The starting design, a 119-residue nanobody, had no well-defined position on its target, the C-terminal domain of glutathione S-transferase U25 from Arabidopsis thaliana. All structures and effects came from computation, not from experiment.

Target sequence: DPYQRAQAKFWGDFIDKKVYASARLIWGAKGEEHEAGKKEFIEILKTLESELGDKTYFGGETFGYVDIALIGFYSWFEAYEKFGSFSIEAECPKLIAWGKRCVERESVAKSLPDSEKIIKF

Starting nanobody: EVQLVESGGGLVKPGGSLRLSCAASGFTISDSYLFWFRQAPGKEREFVSAIYDGTGTEYADSVKGRFTISRDNAKNSLYLQMNSLRAEDTAVYYCVTLNIYYPPLYRYWGQGTLVTVSS

Modelled complex:
């Protein structure tokens, strides 16, 4: 679906540029830069949570490209919480619920579109 | 102030051509993902085309091969060349932008330009 591909391209690019950059500041920066990175990371996750809305996955009914892009970062959430001293579940409970749904279905990933993709990290 | 202004719509006979323009101000289109959508009377808005990097384009199946999306960064403008027009292409056409660096402006819509394809 070309519309879904265009949307997936945008959100994938958003994740690659915004989530990665802000997360680097949480584990790799100090002082003001660390705090700014943490704040930006939380705001970015809230933006993604808003885009998720009430959907099961970012792709709607199916686990799709955007979900694959973000789930890789989900496996690092605990590390980010430790380095940044904050709770992602407190800030973005729907994203945490989404991540749990994705991990539970990951055991059957071979039956999903783009099944060759495995959680990276 | 962010603005998207569409133009170039009008009445055209089946088989004819039109070129839509979308002039952007308040931001640089080279940093944006750009879309055309359309909405026929009584219908939901539907995706027409997207352009998101120098050669990255997408088209709805219903327009592929007939419509061509392009942009001119120097004029800060987006275009849609519509050929072999059909009655089913009758709709208000909107340009839409998504900018990853400016969250309040994630999805900016123009006011639309009407295209009517009729005998």
């Amino acid at each position: 679906d070309p519309y879904q591909r265009a949307q997936a391209k945008f959100w994938g690019d958003f994740i690659d540029k915004k989530v990665y950059a802000s997360a680097r500041l949480i584990w790799g920066a100090k002082g003001e830069e660390h705090e700014a990175g943490k704040k930006e990371f939380i705001e970015i996750l809230k933006t993604l949570e808003s885009e998720l809305g009430d959907k099961t996955y970012f792709g709607g009914e199916t686990f799709g490209y955007v979900d694959i892009a973000l789930i890789g970062f989900y496996s690092w959430f605990e590390a980010y919480e430790k380095f940044g001293s904050f709770s992602i579940e407190a800030e973005c409970p729907k994203l945490i619920a989404w991540g749990k749904r994705c991990v539970e279905r990951e055991s059957v990933a071979k039956s999903l579109p783009d099944s060759e993709k495995i959680i990276k990290f | 102030e962010v603005q998207l202004v569409e133009s170039g719509g009008g009445l055209v006979k089946p088989g004819g051509s039109l070129r839509l323009s979308c002039a952007a101000s308040g931001f640089t289109i080279s940093d944006s993902y750009l879309f055309w959508f359309r909405q026929a009377p009584g219908k939901e808005r539907e995706f027409v085309s997207a352009i998101y990097d120098g050669t990255g384009t997408e088209y709805a199946d219903s327009v592929k091969g007939r419509f061509t999306i392009s942009r001119d960064n120097a004029k800060n403008s987006l275009y849609l060349q519509m050929n072999s027009l059909r009655a089913e292409d009758t709709a208000v056409y909107y340009c839409v932008t998504l900018n990853i660096y400016y969250p309040p402006l994630y999805r900016y819509w123009g006011q639309g330009t009407l295209v009517t394809v009729s005998s």

Numbering is sequential along each chain, with no antibody scheme. Each trial was compared with the parent sequence, the best design up to that point.

## Trial 1

Y52D/T55G/Y102G/Y106V scored as poorly as the parent sequence. Shrinking these side chains in the binding loops CDR2 and CDR3 left the nanobody's placement uncertain, and the edits were dropped.

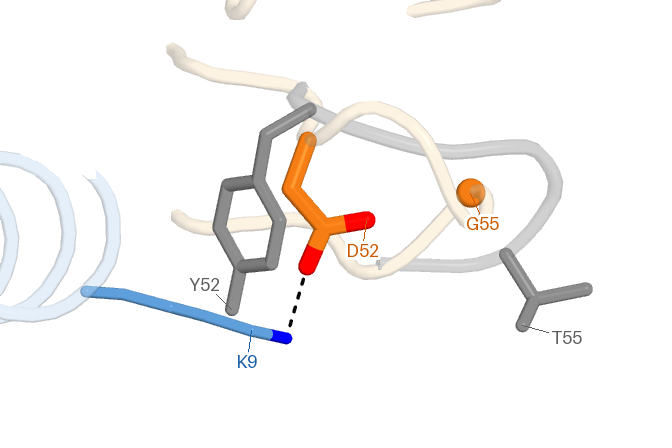
Y52D/T55G near target Lys9, with old side chains gray, new ones orange and target residues blue. These views use one predicted model apiece and draw its polar contacts as dashes; a bond that most other predictions lack is treated as absent in the text.

## Trial 2

Y52W/L98A/N99Y tied with the parent sequence. A larger ring in CDR2 and a new one in CDR3 produced no reliable interface, so the starting design stayed.

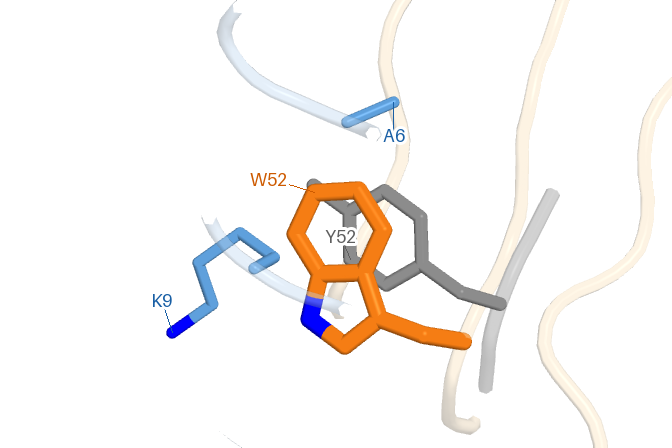
Y52W beside target Ala6 and Lys9.

## Trial 3

Y33F/Y52D/P103A outperformed the parent sequence in silico and was carried forward. The nanobody now settled against a target helix. In CDR1, Phe33 lay against target Lys9 and Phe10, while in CDR2, Asp52 touched the same lysine and formed a salt bridge with it. Binder Ala103 made no lasting contact.

Lysine offers a greasy stem and a charged tip, which suits a ring and a carboxylate together. Y52D had not sufficed among the edits of trial 1, so removing the hydroxyl at position 33 may have mattered, although no edit was isolated.

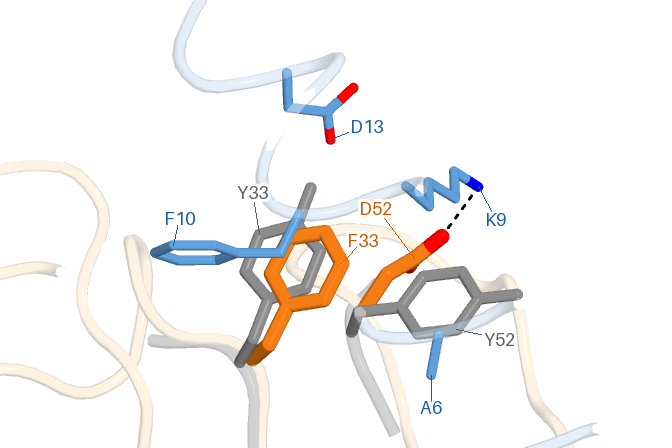
Y33F/Y52D with target Ala6, Lys9, Phe10 and Asp13.

## Trial 4

L98R/P104K/L105A scored about level with the parent sequence and was not kept. Binder Arg98 retained leucine's contact with target Phe10, adding Trp11 and a hydrogen bond to Gln7. Binder Pro104 had covered target Phe10, Trp11 and Phe14, whereas lysine lay against Glu43. Binder Ala105 took over that aromatic patch, giving up leucine's contacts with target Thr47, Ser50 and Glu51. With binder Arg107 also losing its hydrogen bond to target Gln7, gains and losses apparently cancelled.

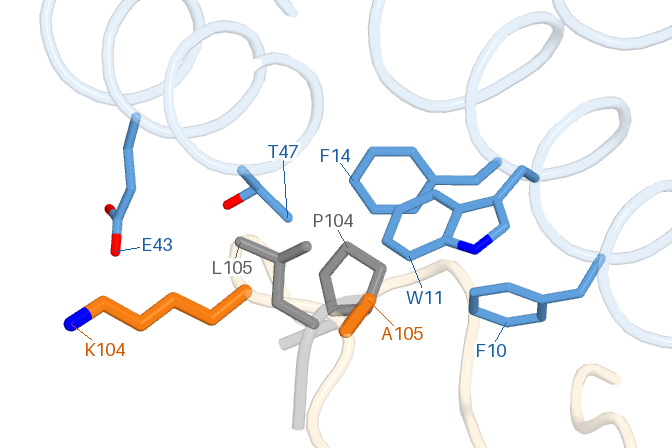
P104K/L105A near target Phe10, Trp11, Phe14 and Glu43, with the old binder overlaid on the new pose.

## Trial 5

F33Y/E58V/L98M scored far below the parent sequence, and the defined pose vanished. Valine could not replace binder Glu58's salt bridge to target Arg5. Tyr33 restored a hydroxyl to the ring that had met target Lys9 and Phe10, and Met98 altered another partner of that phenylalanine. Any of these could have contributed.

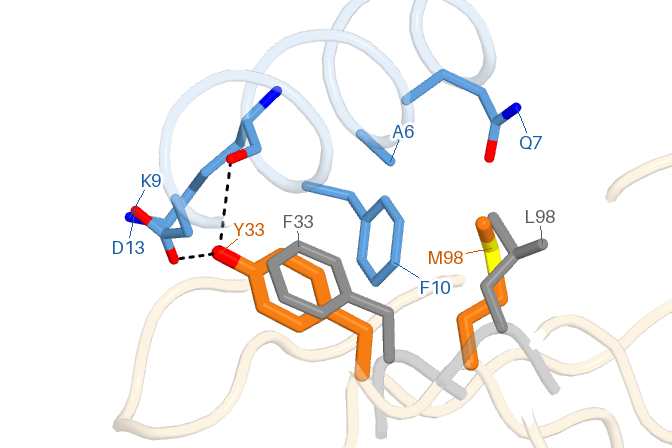
F33Y/L98M with target Gln7, Lys9 and Phe10.

## Trial 6

F33V/N99I/L105R greatly underperformed the parent sequence in silico, leaving no dependable pose. Valine removed the ring next to target Lys9 and Phe10, and arginine put a charge where binder Leu105 had met target Trp11. Both seemed likelier causes than losing binder Asn99, which had only grazed target Phe10.

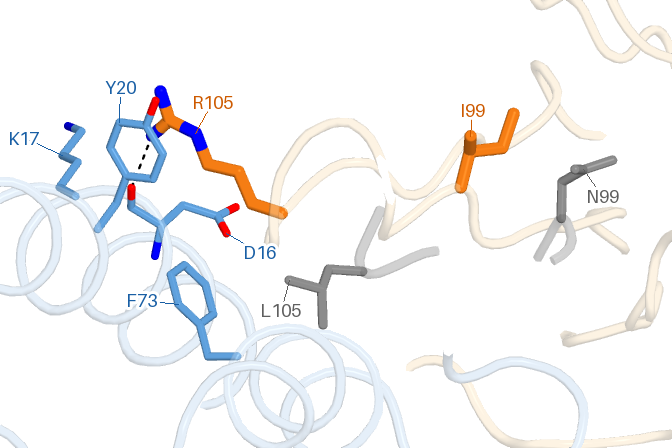
N99I/L105R near target Asp16, Lys17, Tyr20 and Phe73, with the old binder superimposed.

## Trial 7

D52W/E58R/L98Y/L105V fell far below the parent sequence. The edits removed the acids paired with target Lys9 and Arg5 and changed the leucines contacting target Phe10 and Trp11. Losing both salt bridges while adding a positive charge plausibly explained why the placement became uncertain.

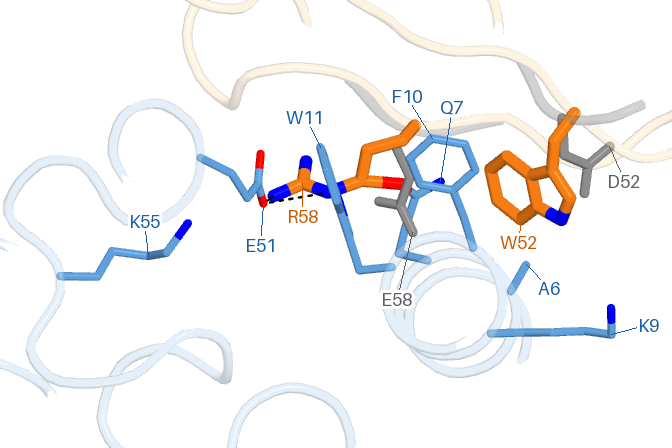
D52W/E58R near target Lys9, Phe10, Trp11 and Glu51, with the old binder overlaid.

## Trial 8

With F33K/A50L/L98V, the design scored far below the parent sequence and lost its clear orientation. Binder Lys33 may have repelled target Lys9, and leucine may have crowded the spot where binder Ala50 had brushed target Ala6. Val98 also shortened a side chain that had reached target Phe10.

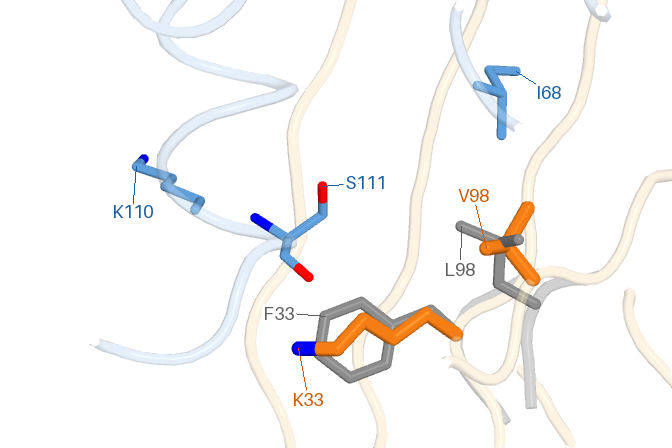
F33K/L98V near target Ile68, Lys110 and Ser111, with the old binder superimposed.

## Trial 9

F33Y/A50S/E58Y/Y59W underperformed the parent sequence in silico by a wide margin. The edits removed the salt bridge to target Arg5 and altered residues lightly touching target Ala6 and Pro2. Binder Tyr33 again coincided with an unresolved pose, casting suspicion on its hydroxyl without proving it responsible.

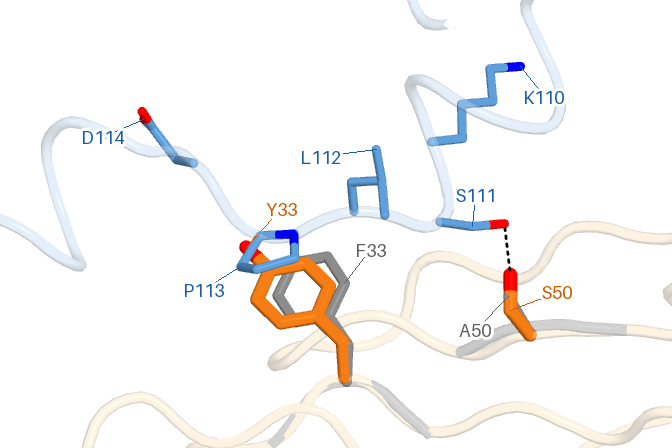
F33Y/A50S near target Lys110 to Asp114, with the old binder overlaid.

## Trial 10

F33W/Y59L/N99L scored far below the parent sequence, with no trustworthy pose. Binder Tyr59 and Asn99 had made only glancing contacts, so the simplest inference was that tryptophan fitted poorly against target Lys9 and Phe10.

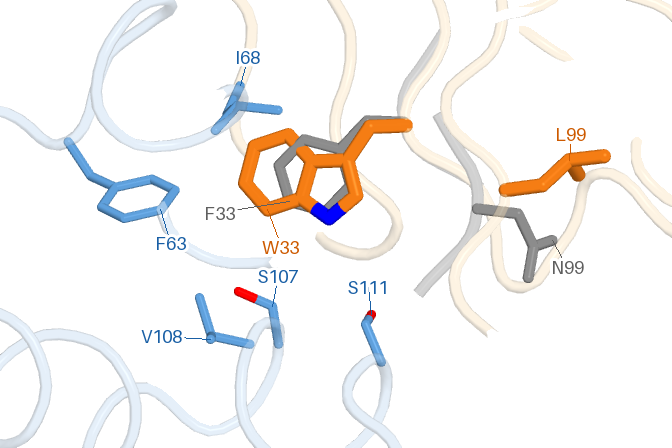
F33W/N99L near target Phe63, Ile68 and Val108, with the old binder superimposed.

## Trial 11

F33I/F35L/D52W/R107V came in far below the parent sequence. Besides replacing both partners of target Lys9, it removed binder Phe35's ring from target Tyr3 and Ala6, and binder Arg107's hydrogen bond to target Gln7. The resulting loss of a defined pose could not be assigned to one edit.

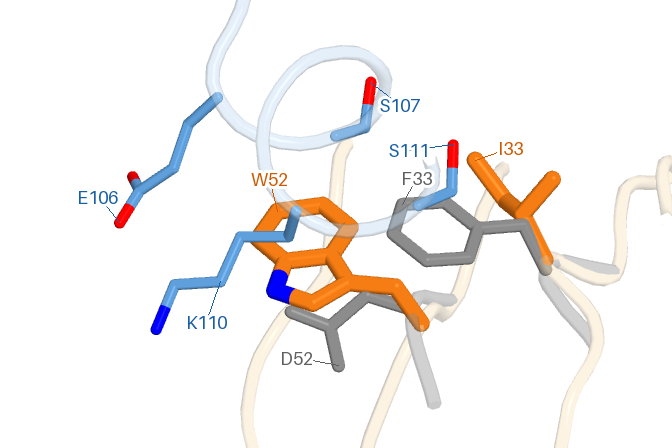
F33I/D52W near target Glu106, Ser107, Lys110 and Ser111, with the old binder overlaid.

## Trial 12

S30I/N99R/L105A heavily underperformed the parent sequence in silico, and its placement was unclear. Binder Ser30 had made no steady contact, and L105A had been tolerated in trial 4. A long, charged Arg99 near target Phe10 was therefore a suspect, but the contacts did not settle the cause.

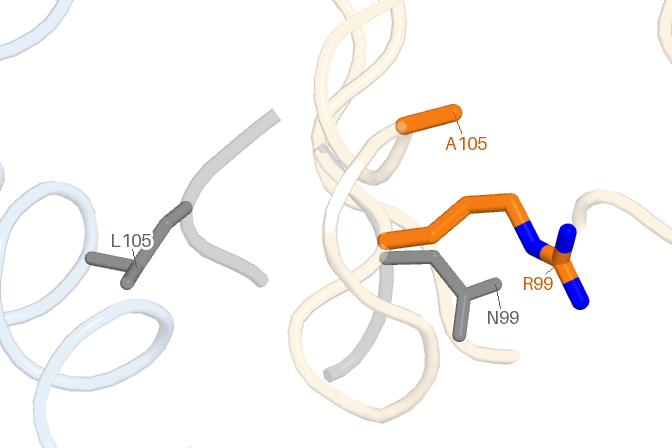
N99R/L105A with the old binder superimposed and no target residue close enough to draw.

## Trial 13

E58F/Y101E/P104M roughly matched the parent sequence and was not retained. Binder Phe58 exchanged the salt bridge for packing against target Arg5 and Ala6. Conversely, binder Glu101 replaced tyrosine's packing on target Lys18 with a salt bridge. Binder Met104 kept target Trp11 but traded Phe10 and Phe14 for Glu51, and binder Asp53 lost its pairing with target Lys17. These exchanges seemed to balance.

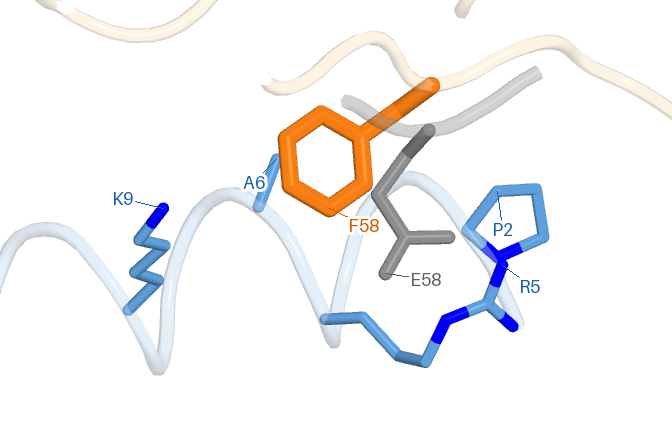
E58F with target Pro2, Arg5, Ala6 and Lys9.

## Trial 14

E58Y/L98Y/L105H scored above the parent sequence and replaced it. Binder Tyr58 rested on target Arg5 and Ala6 in place of the salt bridge. Binder Tyr98 preserved leucine's contact with target Phe10 while packing against and hydrogen-bonding to Gln7, a mixed surface suited to a ring with a polar tip.

Binder His105 lost leucine's contacts, but neighboring Tyr106 gained target Phe14 and Thr47. The benefit may have come partly from this CDR3 rearrangement. E58Y and L98Y had each appeared in a much poorer design, which showed how much accompanying edits mattered.

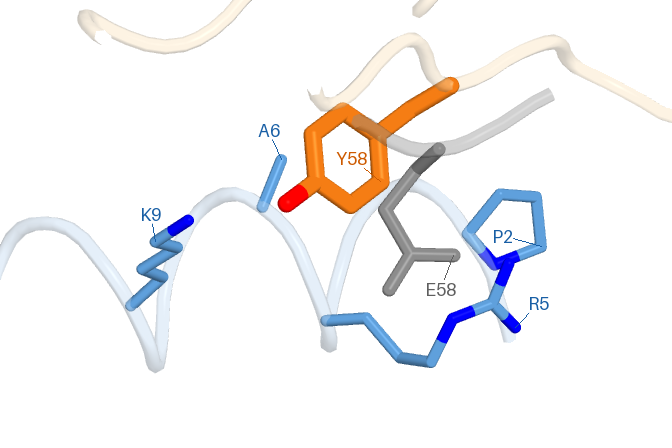
E58Y beside target Pro2, Arg5, Ala6 and Lys9.

## Trial 15

D53N/N99I/Y102G/H105A outperformed the parent sequence in silico, and all four edits were kept. Binder Asp53 had sat near the like charge of target Asp13. Asparagine, similar in shape but neutral, hydrogen-bonded to it instead, offering the clearest likely explanation.

Binder Ile99 still only skimmed target Phe10, and positions 102 and 105 remained without steady contacts. These edits may nevertheless have reshaped CDR3, since binder Ile100 gained target Asp13 and binder Tyr101 gained target Lys17 and Lys18.

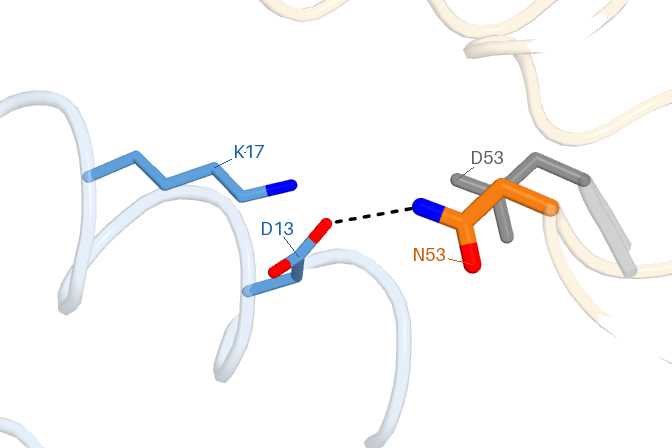
D53N with target Asp13 and Lys17.

## Trial 16

Y58E/Y98R/P104K scored about the same as the parent sequence and was set aside. Binder Glu58 recovered the salt bridge to target Arg5, while binder Arg98 held target Phe10 but lost Gln7. Binder Lys104 brushed target Phe14, Glu43 and Thr47, where proline had made no lasting contact. Binder Ile100's lost interactions with target Asp13, Lys17 and Lys18 may have offset the gains.

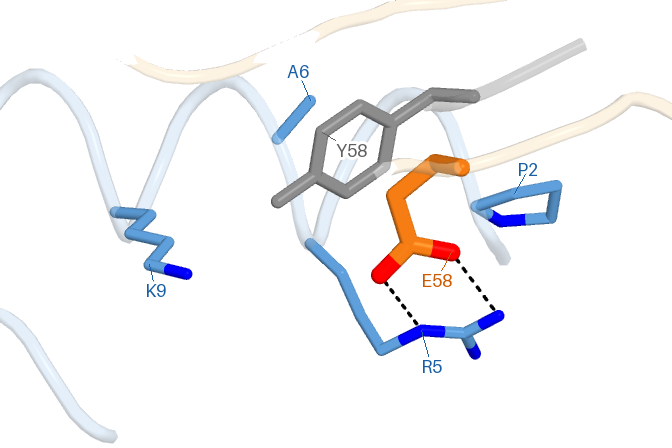
Y58E near target Pro2, Arg5, Ala6 and Lys9.

## The resulting design

The best design came from trial 15 and carried Y33F/Y52D/D53N/E58Y/L98Y/N99I/Y102G/P103A/L105A. It scored far above the start, with a moderately confident predicted interface.

Final nanobody: EVQLVESGGGLVKPGGSLRLSCAASGFTISDSFLFWFRQAPGKEREFVSAIDNGTGTYYADSVKGRFTISRDNAKNSLYLQMNSLRAEDTAVYYCVTYIIYGAPAYRYWGQGTLVTVSS

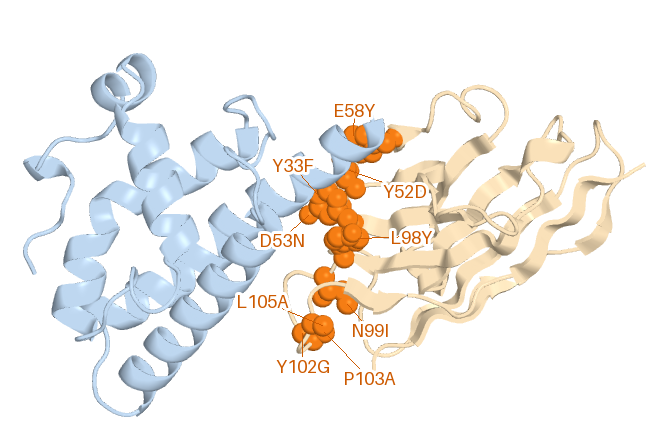
The final complex, with the target pale blue, the binder pale orange and changed side chains as orange spheres.

The predictions favored a binder covering the target's helical stretch from Pro2 to Lys18. At the center, they favored binder Phe33 against target Lys9 and Phe10, an acid at binder position 52 for that lysine, and a neutral hydrogen-bonding residue at 53 for target Asp13. Binder Phe35, Phe37 and Phe47 surrounded target Tyr3. In CDR3, hydrophobic and aromatic side chains carried the interface: Tyr98 on target Gln7 and Phe10, Ile100 along target Phe10 to Lys18, Tyr101 on target Lys17 and Lys18, and Tyr106 on target Phe10, Trp11 and Thr47.

Binder position 58 accepted glutamate, phenylalanine or tyrosine, 98 also accepted leucine or arginine, and 104 and 105 were permissive. The predictions disfavored every tested replacement of Phe33, tryptophan at 52 and probably an acid at 53. Because edits always came in groups, each preference remained an inference.